Substitutions in a nanobody against a helix-turn-helix protein

The target is a DNA-binding helix-turn-helix protein from Anaerofustis stercorihominis.

Target sequence: MHAIYKSDTSLISAITKRIIRISEERKISIHSLAESSGIPPTTVYSLFDGKSQNPGIGVIYSLSRALDMKMDEFFSCDEMEELYKSELK

Starting nanobody binder, numbered sequentially along its chain: QVQLVESGGGLVQAGDSLRLSCAASGRTSSIFSMGWFRQAPGKERERVASIIIGIGVTDYADSVKGRFTISRDNAKRTLYLQMNTLKPEDTAVYYCAARGYDDETYWGQGTQVTVSS

Co-folded model of the target and the binder:
């Protein structure tokens, strides 16, 4: 019952897990996803190396569009639900 | 250009623990994720656990949650899998894997884990 919002429930954690799961299901690389979105690959990679802790909504929108997903569909996942619950403390 | 070497497998009894190690060498700068996979005889290779190297985010297959823990050491070149409360169904060849941004996946040669009841 301790610290529900510890490290694995952060926003960047939820976003990166979502991206990885979709990329595996669709068999696309992170590099290919970045190219399809029109976002420089280094900007997308910064989500995974810890340099981007609060990605801009435009980045997320461009990634979701490249996946042919609405923003609400992208965020409709277990990781985001767990993040919300962890912050109710 | 990335080499992965697993160790720590063996024969144990149900309920025992084992710790697998995976030493990574070579050009690891493009690797963003590492993980453990396993393949039992007659079955497809399945993901067991993974970690996003730069931020430490972990993920586990449902069948091992609460029993297995993935981690890496301070040198950041060795990946571990702590396997507790082992069951006969955990018997498999365990593979270390590393994934790059261009979807190039590197594999180790595997280490056998056998759990007898």
């Amino acid at each position: 019952m301790h610290a529900i919002y510890k490290s694995d429930t952060s926003l960047i954690s939820a976003i990166t897990k979502r991206i990885i799961r979709i990329s595996e299901e669709r068999k696309i690389s992170i590099h290919s996803l970045a190219e399809s979105s029109g976002i420089p690959p280094t900007t997308v990679y910064s989500l995974f190396d810890g340099k981007s802790q609060n990605p801009g909504i435009g980045v997320i929108y461009s990634l979701s569009r490249a996946l042919d997903m609405k923003m609400d569909e992208f965020f409709s996942c277990d990781e985001m639900e767990e993040l919300y619950k962890s912050e109710l403390k | 250009q990335v080499q992965l070497v697993e160790s720590g497998g063996g024969l144990v009894q149900a309920g025992d623990s084992l710790r697998l190690s995976c030493a990574a060498s070579g050009r690891t700068s493009s690797i963003f994720s590492m993980g453990w996979f396993r393949q039992a005889p007659g079955k497809e290779r399945e993901r067991v656990a993974s970690i996003i190297i730069g931020i430490g985010v972990t993920d586990y297959a449902d069948s091992v949650k609460g029993r297995f823990t993935i981690s890496r050491d301070n040198a950041k070149r060795t990946l571990y899998l702590q396997m507790n409360t082992l069951k006969p169904e955990d018997t498999a060849v365990y593979y270390c894997a590393a994934r790059g941004y261009d979807d190039e996946t590197y594999w180790g040669q595997g280490t056998q884990v056998t759990v007898s009841s």

Every structure and binding outcome described here is a computational prediction, not a measurement.

Step 1. If p.Arg99Met is made, the binder is predicted to bind worse than the starting design, which is the first baseline. Arg99, in the binder's CDR3 loop, forms a salt bridge with target Glu24 and hydrogen bonds to target Ser23 and the Ile28 backbone. Methionine is long but lacks the charge and the hydrogen-bond donors, probably the reason the variant has no reliable placement on the target.

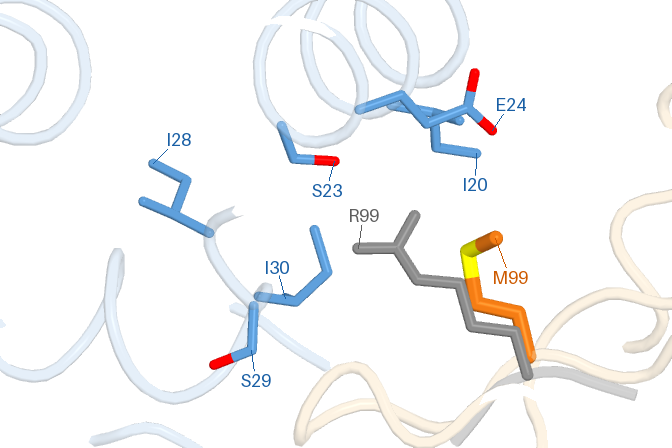
Close-up of p.Arg99Met, with the old side chain gray, the new one orange, and target residues including Ser23, Glu24 and Ile28 blue. In every panel, a dashed line is a polar contact in that particular model; the description keeps to bonds found in a majority of the models.

Step 2. After p.Arg99Asn, the predicted affinity is far lower, and the binding geometry is again uncertain. Asparagine can donate hydrogen bonds but is short and neutral. Taken with methionine, it suggests that the site around target Glu24 needs reach and positive charge together.

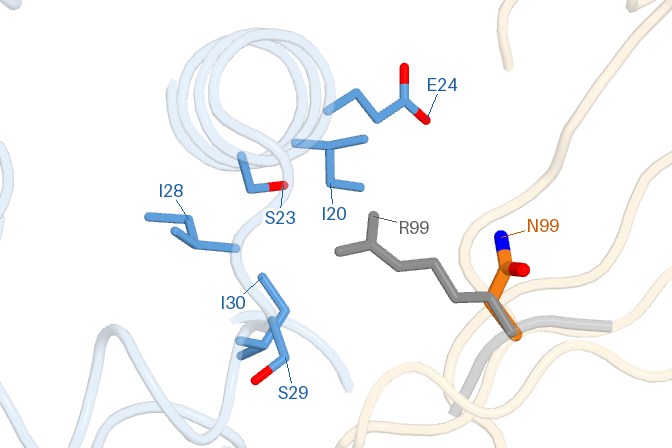
The p.Arg99Asn site with target Ser23, Glu24 and Ile28.

Step 3. The p.Phe32Trp/p.Gly54Ala/p.Tyr101His variant loses much of its modelled affinity. In the baseline, binder Phe32 in CDR1 rests on target Ile20, Ile30 and Phe48, and binder Gly54 in CDR2 grazes target Phe48 and Asp49. Binder Tyr101 lies against target Ile30, Tyr45 and Phe48 and makes backbone-to-backbone hydrogen bonds with Ile30 and His31. The variant cannot be placed confidently. A bulkier or more polar ring may disturb this hydrophobic patch, but no substitution is isolated.

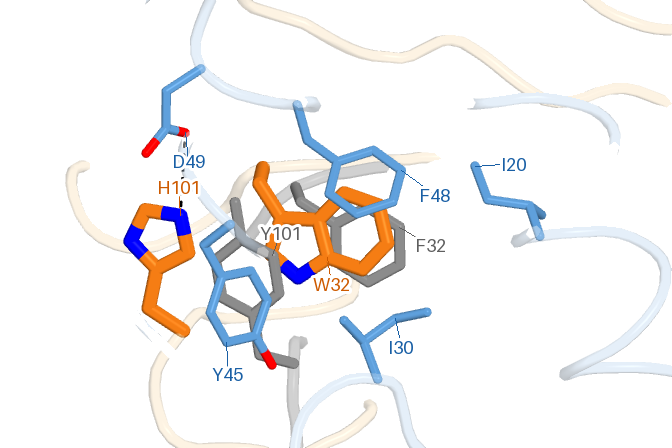
The substitutions p.Phe32Trp/p.Tyr101His among target Ile20, Ile30, Tyr45 and Phe48.

Step 4. The substitution p.Gly100Lys is a predicted gain for binding and enters the baseline. Neither glycine nor lysine at this CDR3 position holds a steady contact with the target. Elsewhere, binder Asp103 leaves target Ser29, and binder Asp62 approaches the like charge of target Glu82. These contacts do not explain the gain.

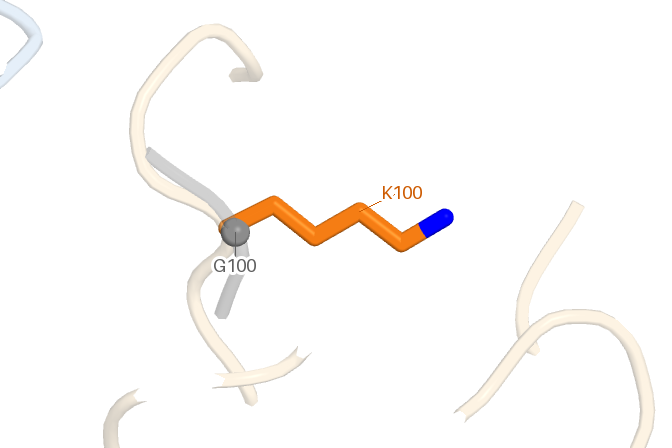
Close-up of p.Gly100Lys, with no target residue near enough to be drawn.

Step 5. Computed scoring of p.Phe32Tyr places it below the baseline. The ring still meets target Ile20, Ile30 and Phe48, binder Tyr101 gains a hydrogen bond to the backbone of target Tyr45, and binder Asp62 moves away from target Glu82. None of this accounts for the loss, though a hydroxyl may be costly to accommodate among nonpolar neighbors.

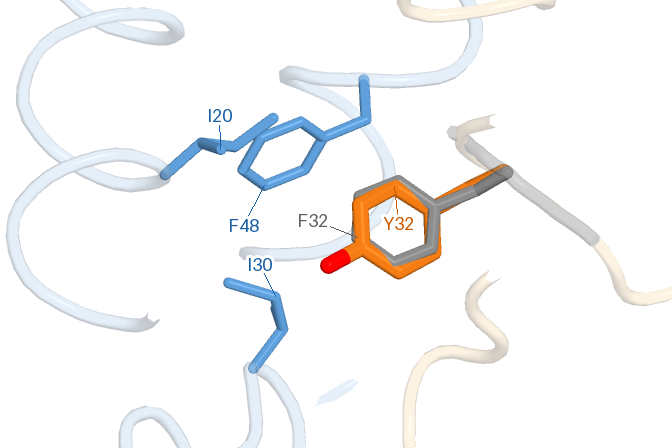
The p.Phe32Tyr site with target Ile20, Ile30 and Phe48.

Step 6. Predicted affinity following p.Ser33Leu is roughly maintained, and the baseline stands. Leucine gives this CDR1 position a hydrophobic contact with target Ile20 that serine lacks. However, salt bridges from binder Arg47 to target Glu24 and from binder Asp59 to target Arg21 disappear, as does a like-charge approach of binder Arg47 to target Arg21. The gains and losses may cancel.

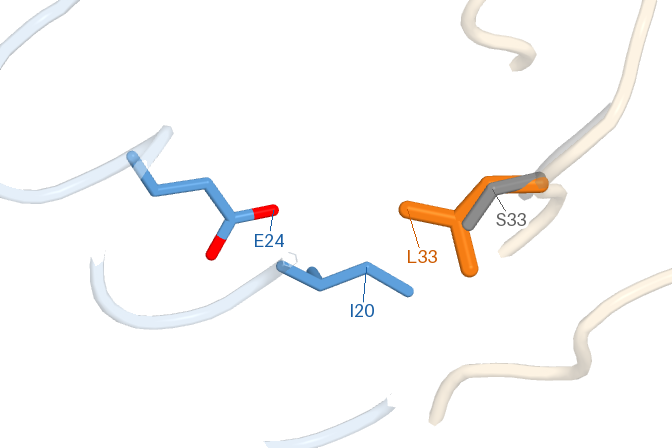
View of p.Ser33Leu beside target Ile20 and Glu24.

Step 7. If p.Phe32Tyr/p.Ser33Leu/p.Val57Thr is made, the binder is expected to bind better, and all three substitutions are carried forward. Binder Tyr32 keeps the ring's contacts, and Leu33 reaches target Ile20. In CDR2, threonine lies against target Ser13 and Lys17 as the similarly shaped valine does, while adding a hydrogen bond to Ser13. Binder Arg99 gains packing with target Glu24 and binder Asp103 with target Ser29, while binder Ile55 releases target Phe48 and Asp49. Neither CDR1 substitution helps alone, so the gain may come from Thr57 or from the combination.

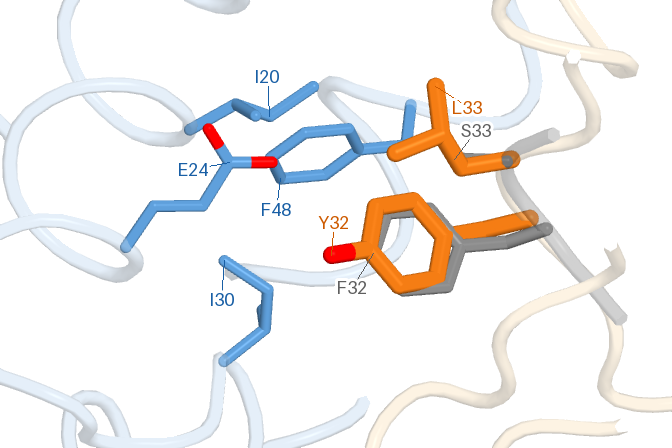
The substitutions p.Phe32Tyr/p.Ser33Leu with target Ile20, Glu24, Ile30 and Phe48.

Step 8. After p.Gly54Arg/p.Gly56Asn/p.Asp59Gly, all in CDR2, the computed affinity is lower. Binder Arg54 settles against target Asp49, while Asn56, like the glycine it replaces, only brushes target Asp8. Binder Gly59 gives up the aspartate's contact with target Lys17, and binder Ile55 shifts from target Thr16 to Phe48 and Asp49. Redistributing the flexible glycines may unsettle the loop.

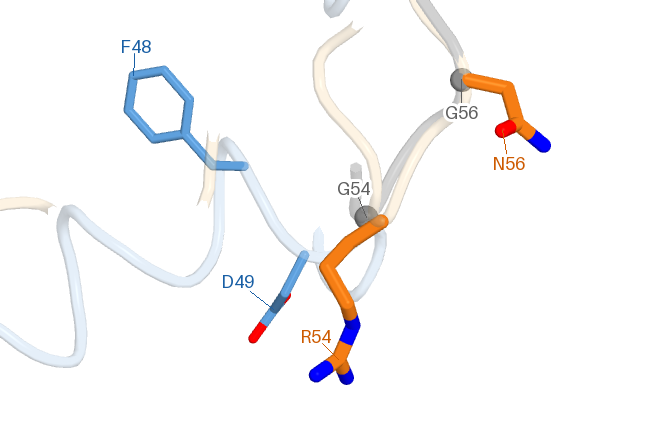
Close-up of p.Gly54Arg/p.Gly56Asn with target Phe48 and Asp49.

Step 9. The p.Gly54Met/p.Tyr101Ser variant loses predicted affinity by a wide margin. Binder Met54 gains contact with target Asp49. Binder Ser101 touches target Tyr45 and forms a backbone hydrogen bond with it, but the packing against target Ile30 and Phe48 and the backbone pairing with Ile30 and His31 are gone. Binder Tyr32 also loses target Ile20 and Ile30, suggesting that the ring at 101 supports the wider hydrophobic cluster, although its removal is not tested alone.

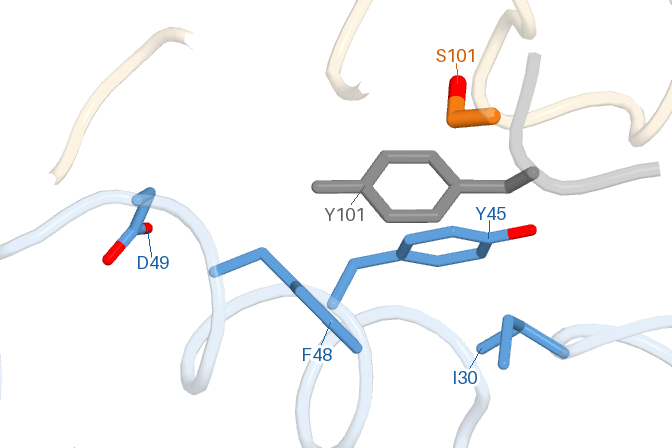
The p.Tyr101Ser site with target Ile30, Tyr45 and Phe48.

Step 10. The substitution p.Asp59Ser is predicted to be about neutral for binding and is not kept. Aspartate lies against target Lys17, whereas the shorter serine scarcely reaches it. Neither that contact nor the negative charge seems to contribute much.

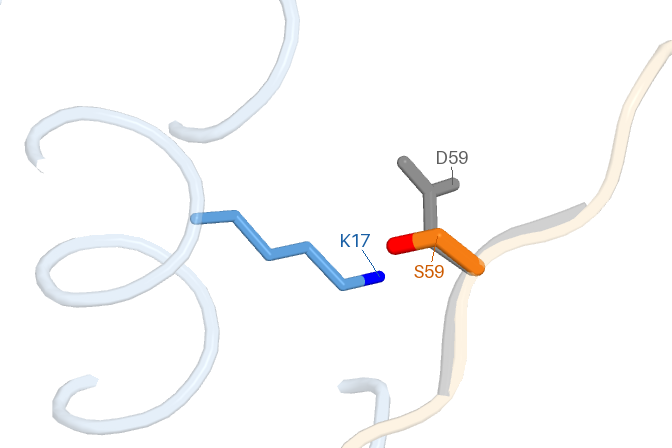
View of p.Asp59Ser beside target Lys17.

Step 11. Computed scoring of p.Ile52Phe/p.Asp59Gln/p.Asp102Phe places it far below the baseline, with no dependable binding geometry. Beforehand, binder Ile52 in CDR2 fits against target Ile20 and Phe48, binder Asp59 meets target Lys17, and binder Asp102 in CDR3 skims target Ser29 and His31. Since position 59 tolerates serine, crowding at 52 or the change at 102 is the more plausible cause.

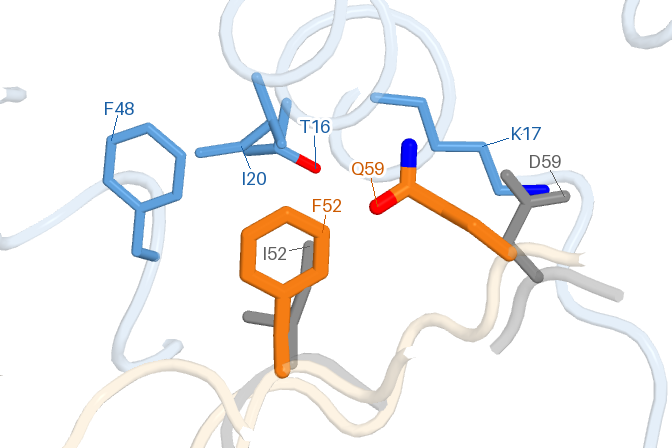
The substitutions p.Ile52Phe/p.Asp59Gln with target Thr16, Lys17, Ile20 and Phe48.

Step 12. Modelled affinity following p.Ile52Asn/p.Tyr101Phe/p.Asp102Thr decreases sharply from the baseline. No trustworthy complex emerges, so the new contacts are unknown. At binder position 52, asparagine would put a polar amide against the nonpolar target Ile20 and Phe48. This is a likely mismatch, but it cannot be separated here from the CDR3 substitutions.

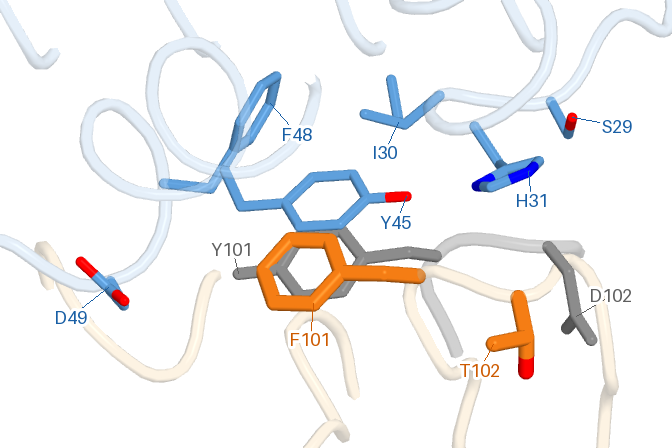
Close-up of p.Tyr101Phe/p.Asp102Thr with target Ser29, Ile30, His31, Tyr45 and Phe48.

Step 13. If p.Leu33Phe/p.Asp103Tyr is made, the binder is predicted to bind worse. Binder Phe33 retains the contact with target Ile20, and binder Tyr103 extends from target Ser29 across Lys27 and Ile28. A salt bridge also appears between binder Lys65 and target Glu82. The added contacts leave the loss unexplained, a reminder that covering more surface need not improve the fit.

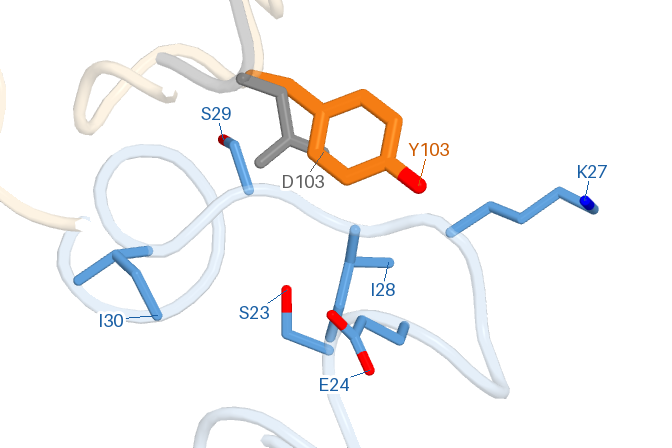
The p.Asp103Tyr site with target Lys27, Ile28 and Ser29.

Step 14. After p.Asp102Leu/p.Asp103Gln, the expected affinity is far lower. Binder Leu102 now leans on target His31, and binder Gln103 on target Ile28 as well as Ser29, but binder Arg99 loses its packing against target Glu24. The new peripheral contacts may come at the expense of how CDR3 seats its arginine.

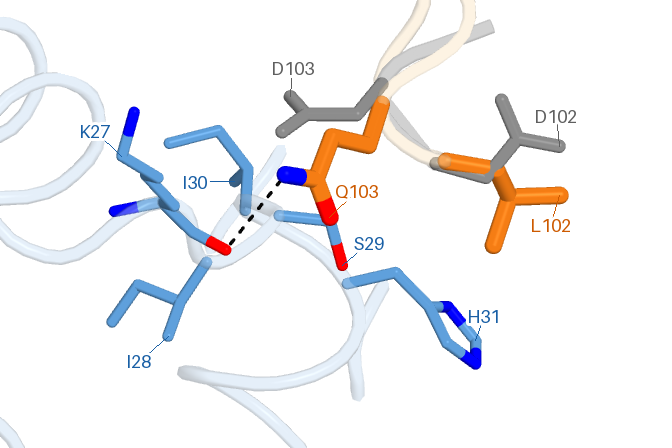
View of p.Asp102Leu/p.Asp103Gln with target Ile28, Ser29 and His31.

Step 15. The p.Asp103Gly/p.Thr105Glu variant gains predicted affinity and becomes the baseline. Binder Gly103 keeps only a glancing contact with target Ser29, and position 105, also in CDR3, has no persistent target contact before or after. No new contact explains the gain. Glycine might let the loop relax, but either substitution could be responsible.

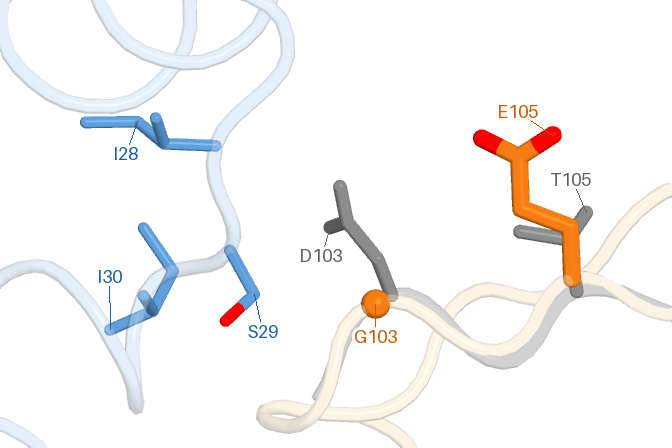
The substitutions p.Asp103Gly/p.Thr105Glu with target Ile28, Ser29 and Ile30.

Step 16. The substitution p.Tyr101Phe is modelled as roughly binding-neutral, and the baseline keeps tyrosine. Phenylalanine preserves the backbone pairing with target Ile30 and His31 and the packing against Ile30, Tyr45 and Phe48. The hydroxyl thus appears dispensable, which points to the substitutions at binder positions 52 or 102 as the trouble in step 12.

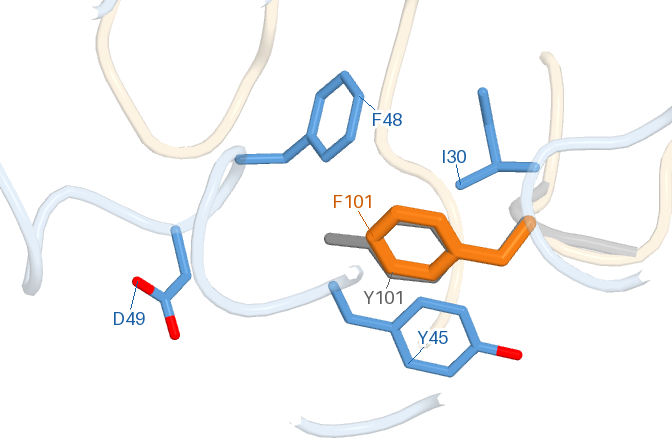
Close-up of p.Tyr101Phe with target Ile30, Tyr45 and Phe48.

Step 17. Computed scoring of p.Leu33Ile/p.Thr57Gln places it below the baseline. Binder Ile33 still touches target Ile20, and binder Gln57 keeps both the hydrogen bond to target Ser13 and the packing against Ser13 and Lys17. Binder Ile52, however, loses target Phe48, so the altered side-chain shapes may nudge a neighbor out of position.

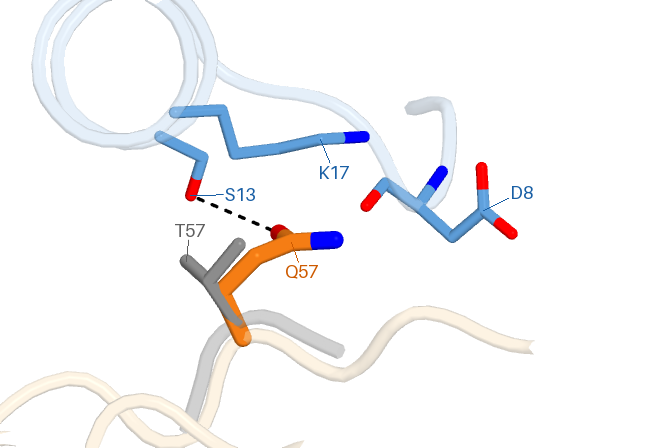
The p.Thr57Gln site with target Asp8, Ser13 and Lys17.

Step 18. Predicted affinity following p.Gly54Tyr/p.Tyr101Ile/p.Asp102Gln decreases greatly from the baseline. Binder Tyr54 rests on target Asp49, while binder Gln102 stays marginal to the interface. Binder Ile101 preserves the backbone pairing and meets target Ile30, His31 and Tyr45, but misses Phe48. Hydrophobicity without an aromatic ring may be insufficient here, though the other substitutions could share the cost.

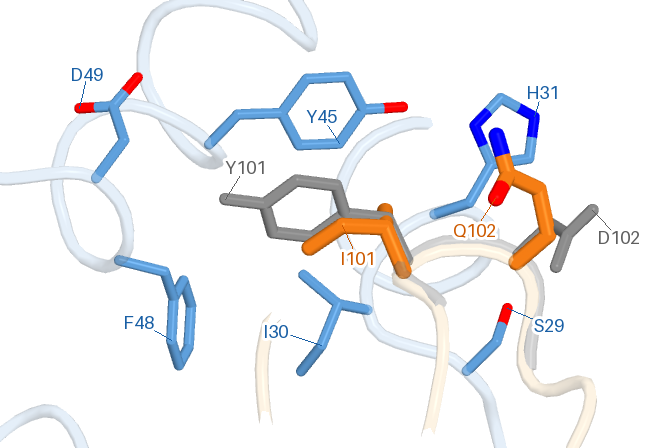
View of p.Tyr101Ile/p.Asp102Gln with target Ile30, His31, Tyr45 and Phe48.

Step 19. If p.Tyr32Thr/p.Asp59Glu is made, the binder is expected to bind far worse. Binder Thr32 retains target Phe48 but loses Ile20 and Ile30, and binder Leu33 also parts from target Ile20. Binder position 59 hardly reaches target Lys17 with either acid, so the missing ring is the likelier cause.

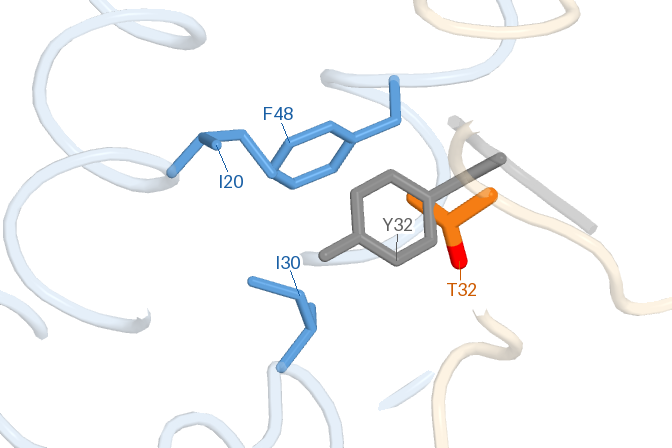
Close-up of p.Tyr32Thr with target Ile20, Ile30 and Phe48.

The best design overall is the baseline from step 15, carrying p.Phe32Tyr/p.Ser33Leu/p.Val57Thr/p.Gly100Lys/p.Asp103Gly/p.Thr105Glu. It is predicted to bind far better than the starting design, and its interface is modelled with confidence.

Final sequence: QVQLVESGGGLVQAGDSLRLSCAASGRTSSIYLMGWFRQAPGKERERVASIIIGIGTTDYADSVKGRFTISRDNAKRTLYLQMNTLKPEDTAVYYCAARKYDGEEYWGQGTQVTVSS

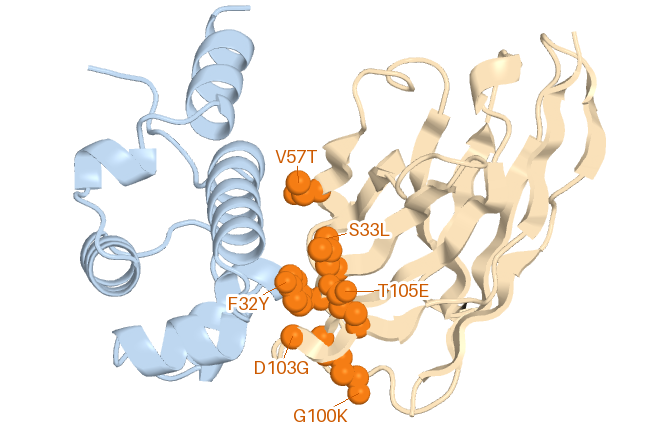
The whole final complex, with the target pale blue, the binder pale orange, and side chains that differ from the start as orange spheres.

Against this target, the predictions favor a binder that covers the hydrophobic patch of Ile20, Ile30, Tyr45 and Phe48. The preferred binder has aromatic rings at 32 and 101, supported by the aliphatic Leu33 and Ile52. Tyrosine and phenylalanine serve about equally at 101, where the backbone pairs with target Ile30 and His31, whereas tyrosine at 32 is favored only in company with Leu33 and Thr57. Around the patch, binder Arg99 supplies a long, positive side chain for target Glu24, binder Thr57 offers a compact hydrogen-bonding partner to target Ser13, and binder Ile55 lies against target Thr16 and Asp49. Lys100 and the Gly103/Glu105 pair are also favored in the binder, despite little direct contact.

The predictions disfavor neutral replacements for binder Arg99 and variants that remove the ring at 32 or 101. Variants altering binder Ile52, Gly54 or Asp102 also fare poorly, although each carries other substitutions too. Larger side chains at the rim add contacts without a predicted benefit, so preserving the hydrophobic cluster and the salt bridge to target Glu24 appears to matter more than enlarging the interface.